Interviewer: The target is RelE, a toxin from Bifidobacterium that belongs to a toxin-antitoxin pair; the chain used here may be one domain of it. The binder is a nanobody.
Target sequence: MNSELRRIAFTPEYLQDLKRLKKKHVDVHAIDAAVRAIMQRETSLLATKYRDHALGGQWRGFRELHISGDWLLIYCINDDALTLVLTRTGSHDRLLSSRVDARTIRGYRRL
Starting nanobody sequence: QVQLQESGGGLVQAGGSLRLSCVASGRTVSELMTVWFRQAPGKERKFVAAIYDERTSYAESVKGRFTISRDNAKNTVHLQMNSLKPEDTAVYYCHSYIVSEAEEYWGKGTQVTVSS

This is the structural model for those sequences.
Amino acid sequence: MNSELRRIAFTPEYLQDLKRLKKKHVDVHAIDAAVRAIMQRETSLLATKYRDHALGGQWRGFRELHISGDWLLIYCINDDALTLVLTRTGSHDRLLSSRVDARTIRGYRRL
Amino acid sequence: QVQLQESGGGLVQAGGSLRLSCVASGRTVSELMTVWFRQAPGKERKFVAAIYDERTSYAESVKGRFTISRDNAKNTVHLQMNSLKPEDTAVYYCHSYIVSEAEEYWGKGTQVTVSS
């Protein structure tokens, strides 16, 4: 894994998640600080404030962190492109329900 | 519609200093995650320094020589480059993200050339 990420990409689902959060009047600016911590490899801040960790199972290769409370950011790093892929954001139940299928999750990695 | 405009590049002898500026319009620099990248001819674009809130980070190759800072009154991010080396020769780009809007912006770049 390269420590020198060059860019950020956004999945279409991340865009829809943002629209939903804004419609609910969530203050989405909190995402900015979390993403900066990822880009700058602030390992201690990620582990403590954001409780960042790798996901398993069908989400293998993705990580999640907690913006606050039940509000998650799911992301992965595309090592070949040195790109941080912001994949999904929202409540745990919406993002990690048992109904999310593996084909949908695999599609996120093609960015 | 954020616009970023770099300035302050030029030709300098090794050991010298330059101060780059990135002026933002359309948004306050305090709302932005701002990153300096550089690209030498034929090379990949590489991270140099970043600033967010009151935190800064630097590539290992520039630590102790470069300082990134923000001037909110002038809506500008600066990169102070001291003890310059020929290896610092590159086009320097100011780059900003607004991830809560899924937006990113690049400046046009400013050339820094360090002669031996």
């Amino acid at each position: 894994m390269n420590s020198e990420l060059r860019r950020i990409a956004f999945t279409p689902e991340y865009l829809q998640d943002l629209k939903r959060l804004k419609k609910k009047h969530v203050d989405v600016h909190a995402i900015d600080a979390a993403v900066r911590a990822i880009m700058q490899r602030e390992t201690s801040l990620l582990a403590t404030k954001y409780r960042d960790h790798a996901l398993g199972g069908q989400w293998r290769g993705f990580r999640e962190l907690h913006i606050s409370g039940d509000w998650l950011l799911i992301y992965c790093i595309n090592d070949d492109a040195l790109t941080l892929v912001l994949t999904r954001t929202g409540s745990h139940d919406r993002l990690l329900s048992s109904r999310v299928d593996a084909r949908t999750i695999r599609g996120y990695r093609r960015l | 519609q954020v616009q970023l405009q770099e300035s302050g590049g030029g030709l300098v002898q090794a050991g010298g200093s330059l101060r780059l500026s990135c002026v933002a319009s359309g948004r306050t620099v305090s709302e932005l995650m701002t990153v300096w990248f550089r690209q030498a001819p034929g090379k990949e674009r590489k991270f140099v320094a970043a600033i967010y809130d009151e935190r800064t980070s630097y590539a290992e190759s520039v630590k102790g020589r470069f300082t990134i800072s923000r001037d909110n009154a002038k809506n500008t991010v600066h990169l102070q480059m001291n003890s310059l080396k020929p290896e610092d020769t590159a086009v320097y780009y100011c780059h900003s993200y607004i991830v809560s809007e899924a937006e990113e912006y690049w400046g046009k770049g400013t050339q820094v050339t360090v002669s031996s």
Where on RelE does the nanobody sit?

Designer: On a patch built from helices, strands and a loop. The helices supply greasy residues such as L15, L18, V28, V35 and M39, along with charged K22, D32 and R36. The strands add R7, I8, F10 and L86, and the loop adds S3 to R6. On the nanobody, CDR3 supplies much of the starting contact: V99 lies among F10, V35 and L86, while E101 pairs with K22. In CDR2, D53 pairs with R36. Residues are numbered sequentially along each chain. Everything here about binding is estimated from modeled structures; no experiment has tested it.

Interviewer: Start with A59→Y in CDR2. Should it be considered a gain-of-binding variant?

Designer: The binder's A59 has no steady contact with the target. No, predicted binding is neutral, so the starting design stays the best design so far. Y59 does pack against the target's R6, but that extra contact doesn't appear to add anything useful.

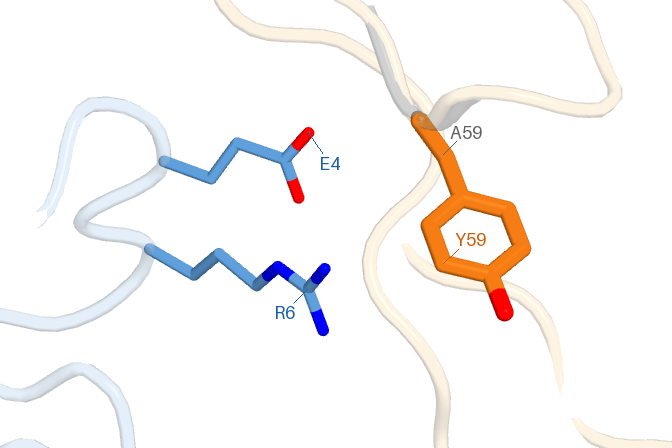
A59→Y, with the old side chain gray, the new one orange and the target's E4 and R6 blue. The close-ups each come from a single predicted structure, whose polar contacts are dashed; some don't hold up in repeat predictions, and the text doesn't count them.

Interviewer: Next, S100→R/A102→Q, both in CDR3. Is the binder predicted to hold the target more or less avidly?

Designer: S100 makes backbone hydrogen bonds to K22 and D32 and packs on V28. A102 packs on F10 and Y14. Less avidly, the prediction says, so this variant is dropped. The model no longer places the binder with confidence, so there are no new contacts to trust. R100 would bring positive charge near K22, which may hurt, but the two mutations can't be separated.

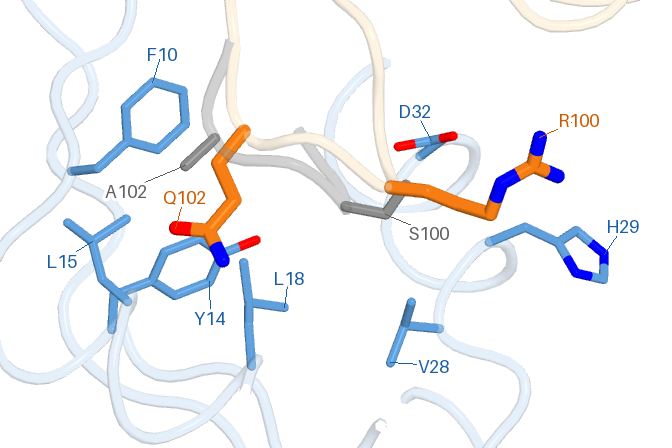
S100→R/A102→Q laid onto the earlier design's pose, near the target's F10, Y14, L15, L18, V28, H29 and D32.

Interviewer: Take position 100 alone, then: S100→I. How would that change the interaction?

Designer: The old serine has the contacts I just gave, with K22, D32 and V28. The mutation is predicted to strengthen the interaction, and it becomes the best design so far. I100 keeps the backbone bond to K22 and packs on V28 and H29. Contacts with D32 are lost, and neighboring V99 gives up F10. The likely gain is a larger nonpolar side chain against V28.

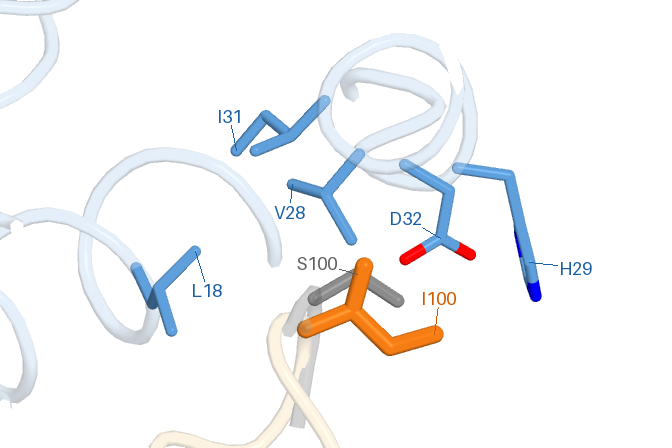
S100→I beside the target's L18, V28, H29, I31 and D32.

Interviewer: Now CDR2, with R55→K/S57→L. Is this variant predicted to bind less well than the best design so far?

Designer: R55 packs on the target's Q40 and forms a salt bridge with E42; S57 touches nothing steadily. Yes, less well by prediction, and it isn't carried forward. K55 keeps Q40 but loses E42, and L57 only grazes M39. Framework residues F37, E44 and R45 pick up contacts with R6, evidently without making up the difference. The lost salt bridge may contribute, though L57 could matter too.

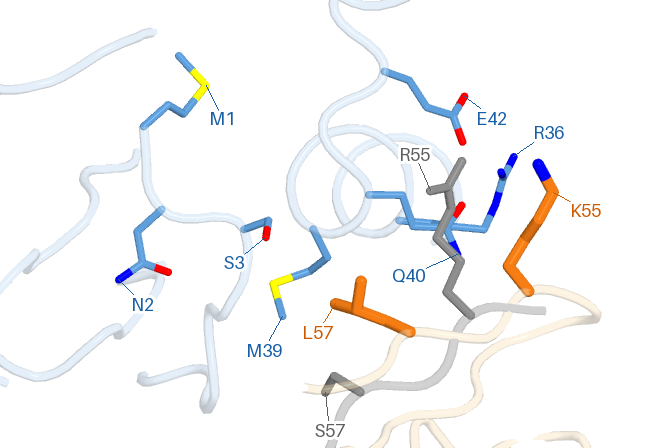
R55→K/S57→L near the target's M1, N2, S3, R36, M39, Q40 and E42.

Interviewer: M33→F/I100→Y pairs CDR1 with CDR3. Give me a call: keep, cut or indifferent?

Designer: M33 packs on R6, I8 and M39, and I100 has the K22, V28 and H29 contacts described earlier. Keep; computed binding improves, and this is the new best design so far. F33 holds the same three residues. Y100 trades the backbone bond to K22 for packing on D32, while still covering V28 and H29. V99 regains F10 and adds I8. Aromatic surface probably helps, but this variant can't say at which position.

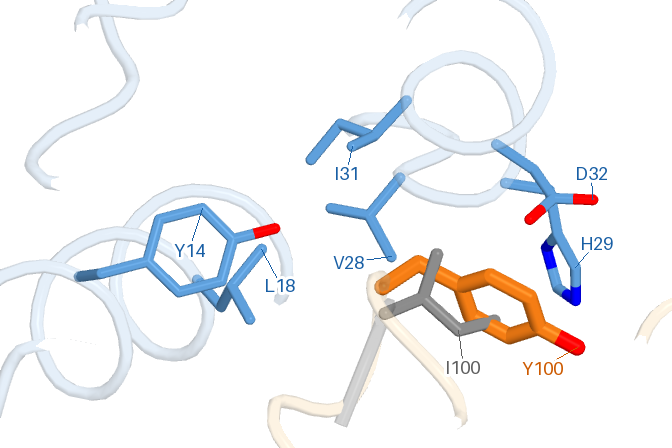
I100→Y beside the target's Y14, L18, V28, H29, I31 and D32.

Interviewer: What about the binder's V35→S, at the end of CDR1? Is it a gain-of-binding variant?

Designer: The nanobody's V35 makes only marginal contact with the target's R6. No, it is predicted to lose binding, so the valine stays. S35 has the same marginal contact with R6, so the contacts don't explain the drop.

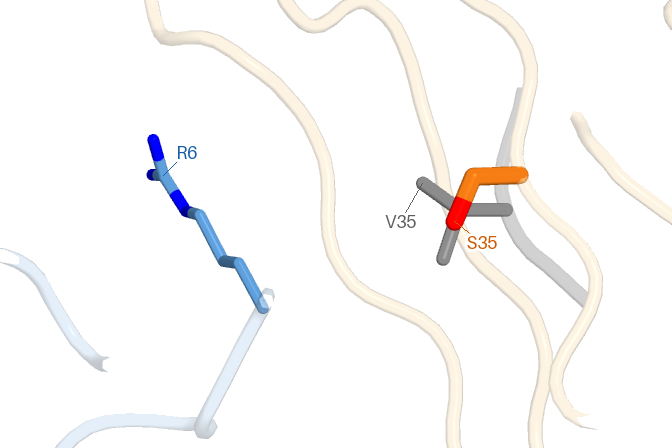
V35→S near the target's R6.

Interviewer: Y97→G, in CDR3. Is the binder predicted to be more avid or less?

Designer: Y97 packs on R7, I8 and F10, all on the target's strands. Less avid, according to the model, and the best design so far is unchanged. G97 has no steady contact with the target. Glycine has no side chain to replace the lost packing, which is the likely reason.

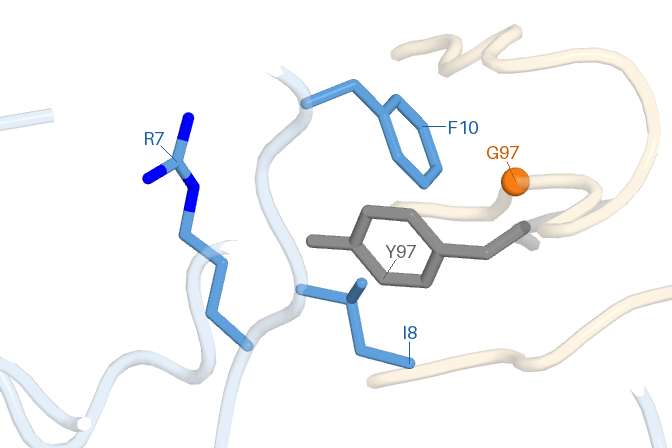
Y97→G near the target's R7, I8 and F10.

Interviewer: Y52→A/V99→M spans CDR2 and CDR3. How would it change the interaction?

Designer: Y52 hydrogen-bonds to D32, packs on the target's V35, R36 and M39, and makes a backbone bond to Q40. V99 packs on I8, F10, D32, V35 and L86, with a backbone bond to Y14. Together the mutations are predicted to weaken the interaction badly, so both old residues stay. A52 is left packing on D32 alone, and M99 on F10 alone. F33 also loses I8, while F37 gains R6. Alanine is probably too small to cover what tyrosine did, but the blame can't be divided.

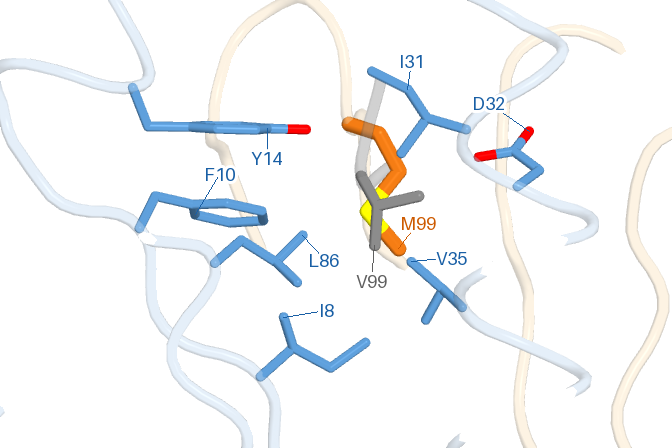
V99→M near the target's I8, F10, Y14, I31, D32, V35 and L86.

Interviewer: Then S30→W in CDR1. Is it predicted to bind less well than the best design so far?

Designer: S30 has no steady contact with the target. No, just as well by prediction, so there is no reason to adopt it. W30 has no steady contact either. A big aromatic side chain can't be expected to help where it doesn't reach the target.

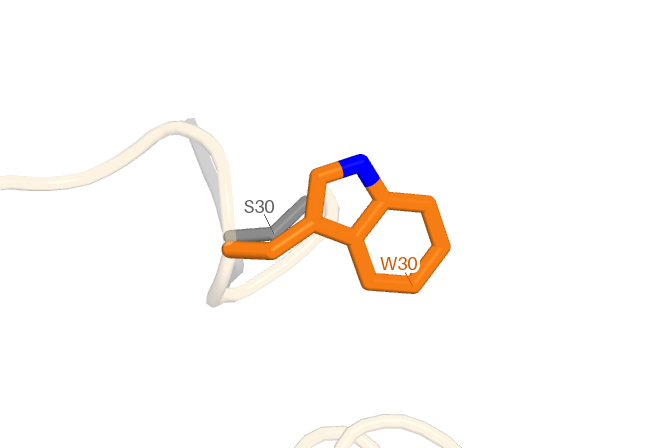
S30→W, with no target residue close enough to be drawn.

Interviewer: V99→I/Y100→I puts two isoleucines side by side in CDR3. Keep, cut or indifferent?

Designer: V99 sits among I8, F10, D32, V35 and L86, and Y100 packs on V28, H29 and D32. Cut; predicted binding worsens. I99 keeps everything but D32, including the backbone bond to Y14. I100 recovers the backbone bond to K22 and holds V28 and H29, but it also loses D32. Giving up the aromatic ring at 100 may be part of the cost, though I99 came with it.

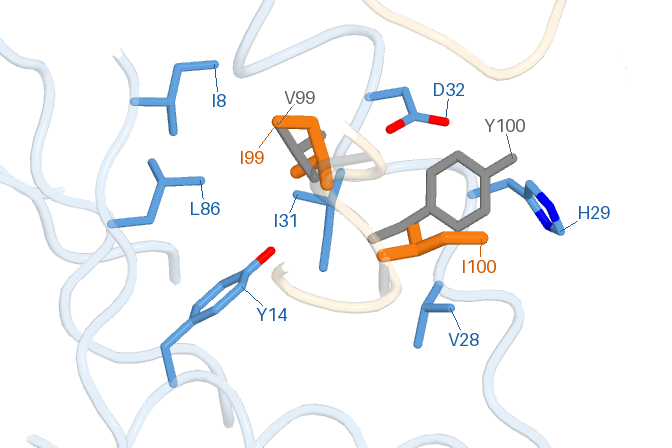
V99→I/Y100→I near the target's I8, Y14, V28, H29, I31, D32 and L86.

Interviewer: R55→Y/Y100→W. Should this be considered a gain-of-binding variant?

Designer: At this stage R55 packs on Q40 and hydrogen-bonds to its backbone, while Y100 covers V28, H29 and D32. Yes, it is predicted to gain binding by a large margin, and it becomes the best design so far. Y55 turns to other partners, with a hydrogen bond to the backbone of L5 and packing on L5 and M39. W100 covers the same three residues as Y100. F33 gains R7 and D53 gains a hydrogen bond to Q40, while V99 loses I8. Tyrosine probably suits L5 and M39 better than a charged arginine, but this variant alone doesn't assign the credit.

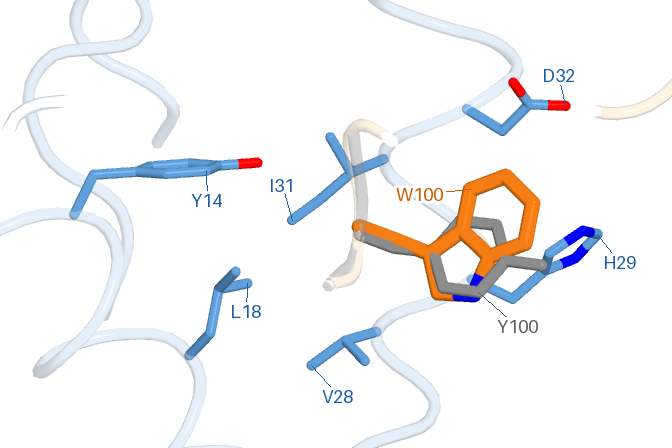
Y100→W beside the target's Y14, L18, V28, H29, I31 and D32.

Interviewer: Y55→H/A102→L is next. Is the nanobody predicted to bind more avidly or less?

Designer: Y55 has its L5 and M39 contacts, and A102 packs on F10, Y14 and L15. Far less avidly, by the model's estimate, so neither mutation is carried forward. The binder no longer has a dependable placement. Leucine may be too large for the spot alanine fills, but histidine arrived with it.

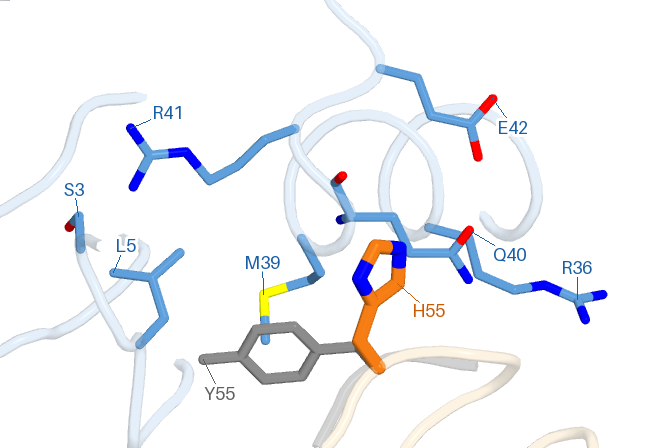
Y55→H laid onto the earlier design's pose, near the target's S3, L5, R36, M39, Q40, R41 and E42.

Interviewer: Y58→R/A102→V: how would that change the interaction with the target?

Designer: Y58, in CDR2, lightly touches E4 and R6. A102 is packed against F10, Y14 and L15 as before. The pair is predicted to weaken the interaction severely, so the best design so far stands. Again the model can't settle on a pose. Added bulk at 102 is one suspect; R58, a positive charge close to R6, is another.

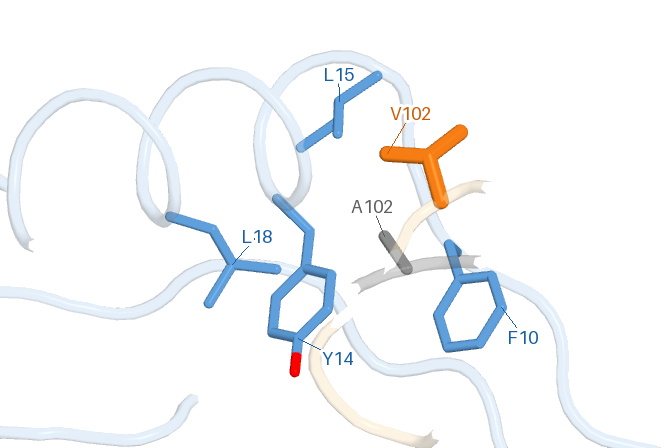
A102→V laid onto the earlier design's pose, near the target's F10, Y14, L15 and L18.

Interviewer: Is F33→V/D53→Y predicted to bind less well than the best design so far?

Designer: F33 packs on R6, R7, I8 and M39. D53 forms a salt bridge with R36, packs on it, and hydrogen-bonds to Q40. Yes, much less well in the predictions, and both old residues remain. No reliable pose comes back. Y53 lacks the negative charge that pairs with R36, and V33 is smaller than phenylalanine; either change could be responsible.

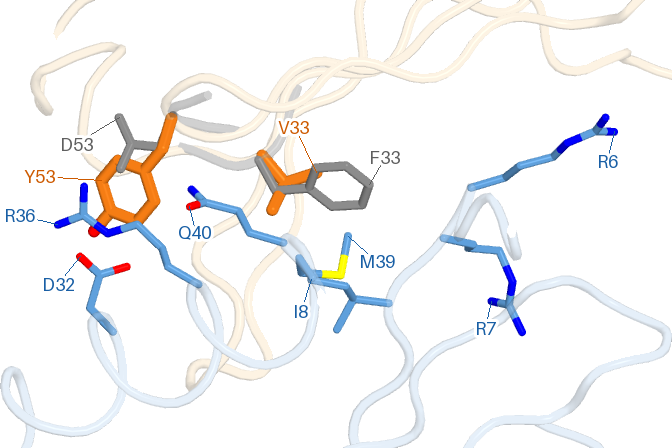
F33→V/D53→Y laid onto the earlier design's pose, near the target's R6, R7, I8, D32, R36, M39 and Q40.

Interviewer: S57→N/V99→I. Your call: keep, cut or indifferent?

Designer: S57 now hydrogen-bonds to E4 and packs on it. V99 packs on F10, V35 and L86, with its backbone bond to Y14. Cut; modeled binding worsens. N57 keeps both E4 contacts. I99 keeps V35 and Y14 and gains I8, but loses F10 and L86. Y97 gains a hydrogen bond to the backbone of I8, and D53 loses the one to Q40. The lost packing around 99 is a plausible cause, not a proven one.

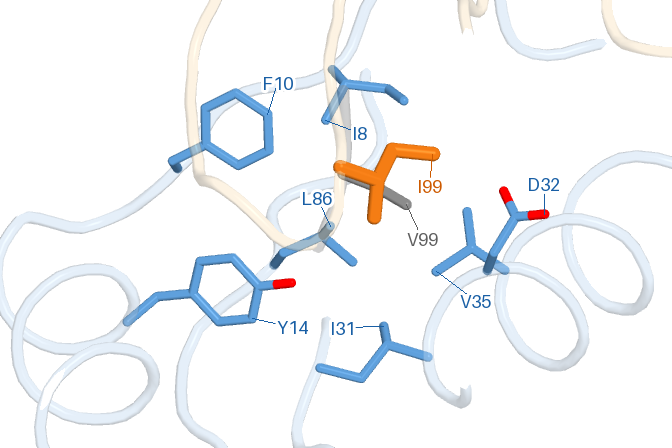
V99→I near the target's I8, F10, Y14, I31, D32, V35 and L86.

Interviewer: W100→Y puts tyrosine back at 100 while keeping Y55. Is that a gain-of-binding variant?

Designer: W100 packs on V28, H29 and D32. No, predicted binding is neutral, and W100 stays. Y100 covers the same three residues, although D53 loses its bond to Q40. Either aromatic side chain seems to suit this spot. There is a second lesson: this variant is the earlier R55→Y/Y100→W change without its tryptophan, so most of that large predicted gain appears to come from R55→Y.

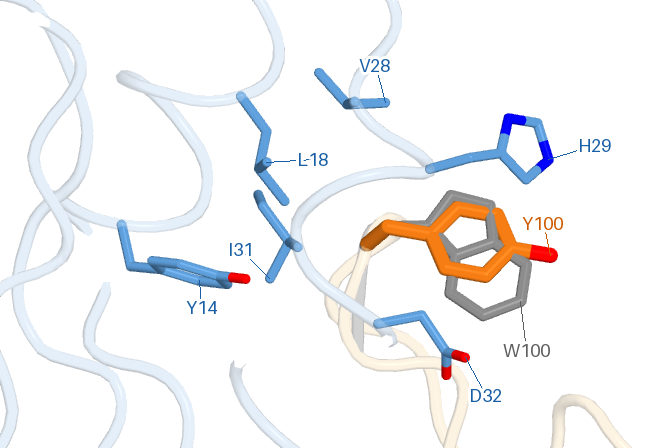
W100→Y beside the target's Y14, L18, V28, H29, I31 and D32.

Interviewer: Y97→F removes only a hydroxyl. Is the binder predicted to hold on more or less avidly?

Designer: Y97 packs on R7, I8 and F10. Less avidly, it is predicted, so Y97 remains. F97 keeps I8 and F10 but loses R7, while V99 gains I8. The ring alone doesn't seem to be enough; the polar hydroxyl probably matters beside R7.

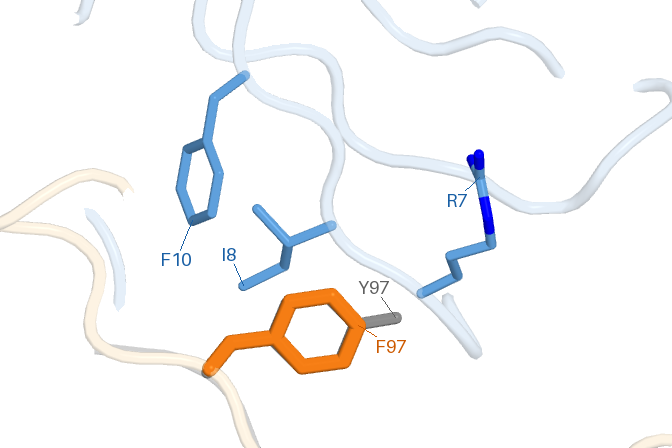
Y97→F near the target's R7, I8 and F10.

Interviewer: How would S57→N/W100→I change things?

Designer: S57 has its hydrogen bond and packing on E4, and W100 has V28, H29 and D32. The change is predicted to weaken the interaction, so it is set aside. N57 still packs on E4 but loses the hydrogen bond. I100 makes the backbone bond to K22 and packs on V28 and H29, without D32. Elsewhere, F33 loses R7, D53 loses Q40 and Y55 loses its bond to L5. Losing the aromatic ring at 100 probably contributes, though N57 may as well.

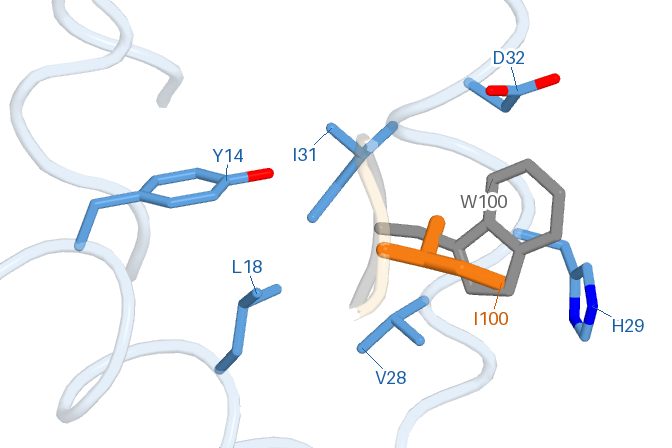
W100→I beside the target's Y14, L18, V28, H29, I31 and D32.

Interviewer: And F33→L/Y58→A: is it predicted to bind less well than the best design so far?

Designer: F33 packs on R6, R7, I8 and M39; Y58 makes light contact with E4 and R6. Yes, far less well by prediction, and the model finds no trustworthy pose. Both mutations remove an aromatic ring, which may be the problem, but they can't be told apart.

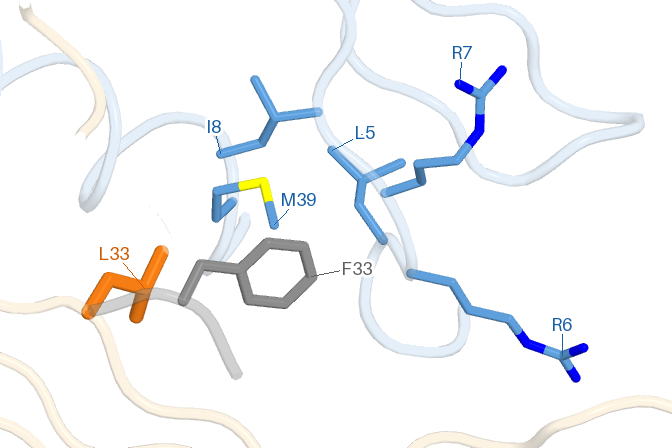
F33→L near the target's L5, R6, R7, I8 and M39.

Interviewer: So which design finishes best?

Designer: The one carrying M33→F, R55→Y and S100→W relative to the start. It is predicted to bind far better than the starting nanobody.
Final nanobody sequence: QVQLQESGGGLVQAGGSLRLSCVASGRTVSELFTVWFRQAPGKERKFVAAIYDEYTSYAESVKGRFTISRDNAKNTVHLQMNSLKPEDTAVYYCHSYIVWEAEEYWGKGTQVTVSS

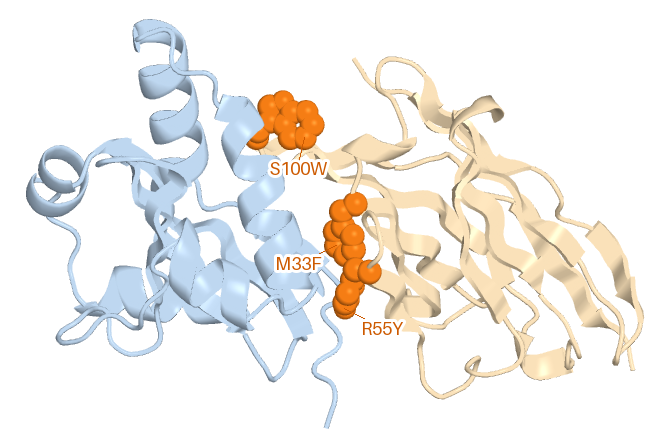
The whole final complex, with the target pale blue, the binder pale orange and the side chains that differ from the start as orange spheres.

Interviewer: What does this target want from a binder?

Designer: The predictions favor aromatic side chains at several places. At 100, tyrosine and tryptophan look interchangeable against V28, H29 and D32. Isoleucine is predicted to improve on serine there, but both variants that swap an aromatic for it do worse, each with a second mutation. At 97, tyrosine is the clear preference, since phenylalanine and glycine each fall short alone. At 55, tyrosine reaches L5 and M39 and seems to bring the largest gain. Phenylalanine at 33 looks worth keeping, although valine and leucine were tried only in pairs.

Charge and size matter too. D53 faces R36 and E101 faces K22, so negative charge fits both places, though E101 was never varied and D53 only alongside F33. Valine at 99 is favored over isoleucine and methionine, and alanine at 102 over anything larger, but again only from paired changes. Y52 and S57 also make useful-looking contacts without a clean test of their own.

What to avoid, then, is bulk at 102, loss of the tyrosine at 97 or of the aromatic ring at 100, and positive charge near R6 or K22, the last being more inference than result. Extra size at 30 or 59 appears to buy nothing. And the binder's own V35 is a reminder that a residue with hardly any target contact can still matter in the predictions.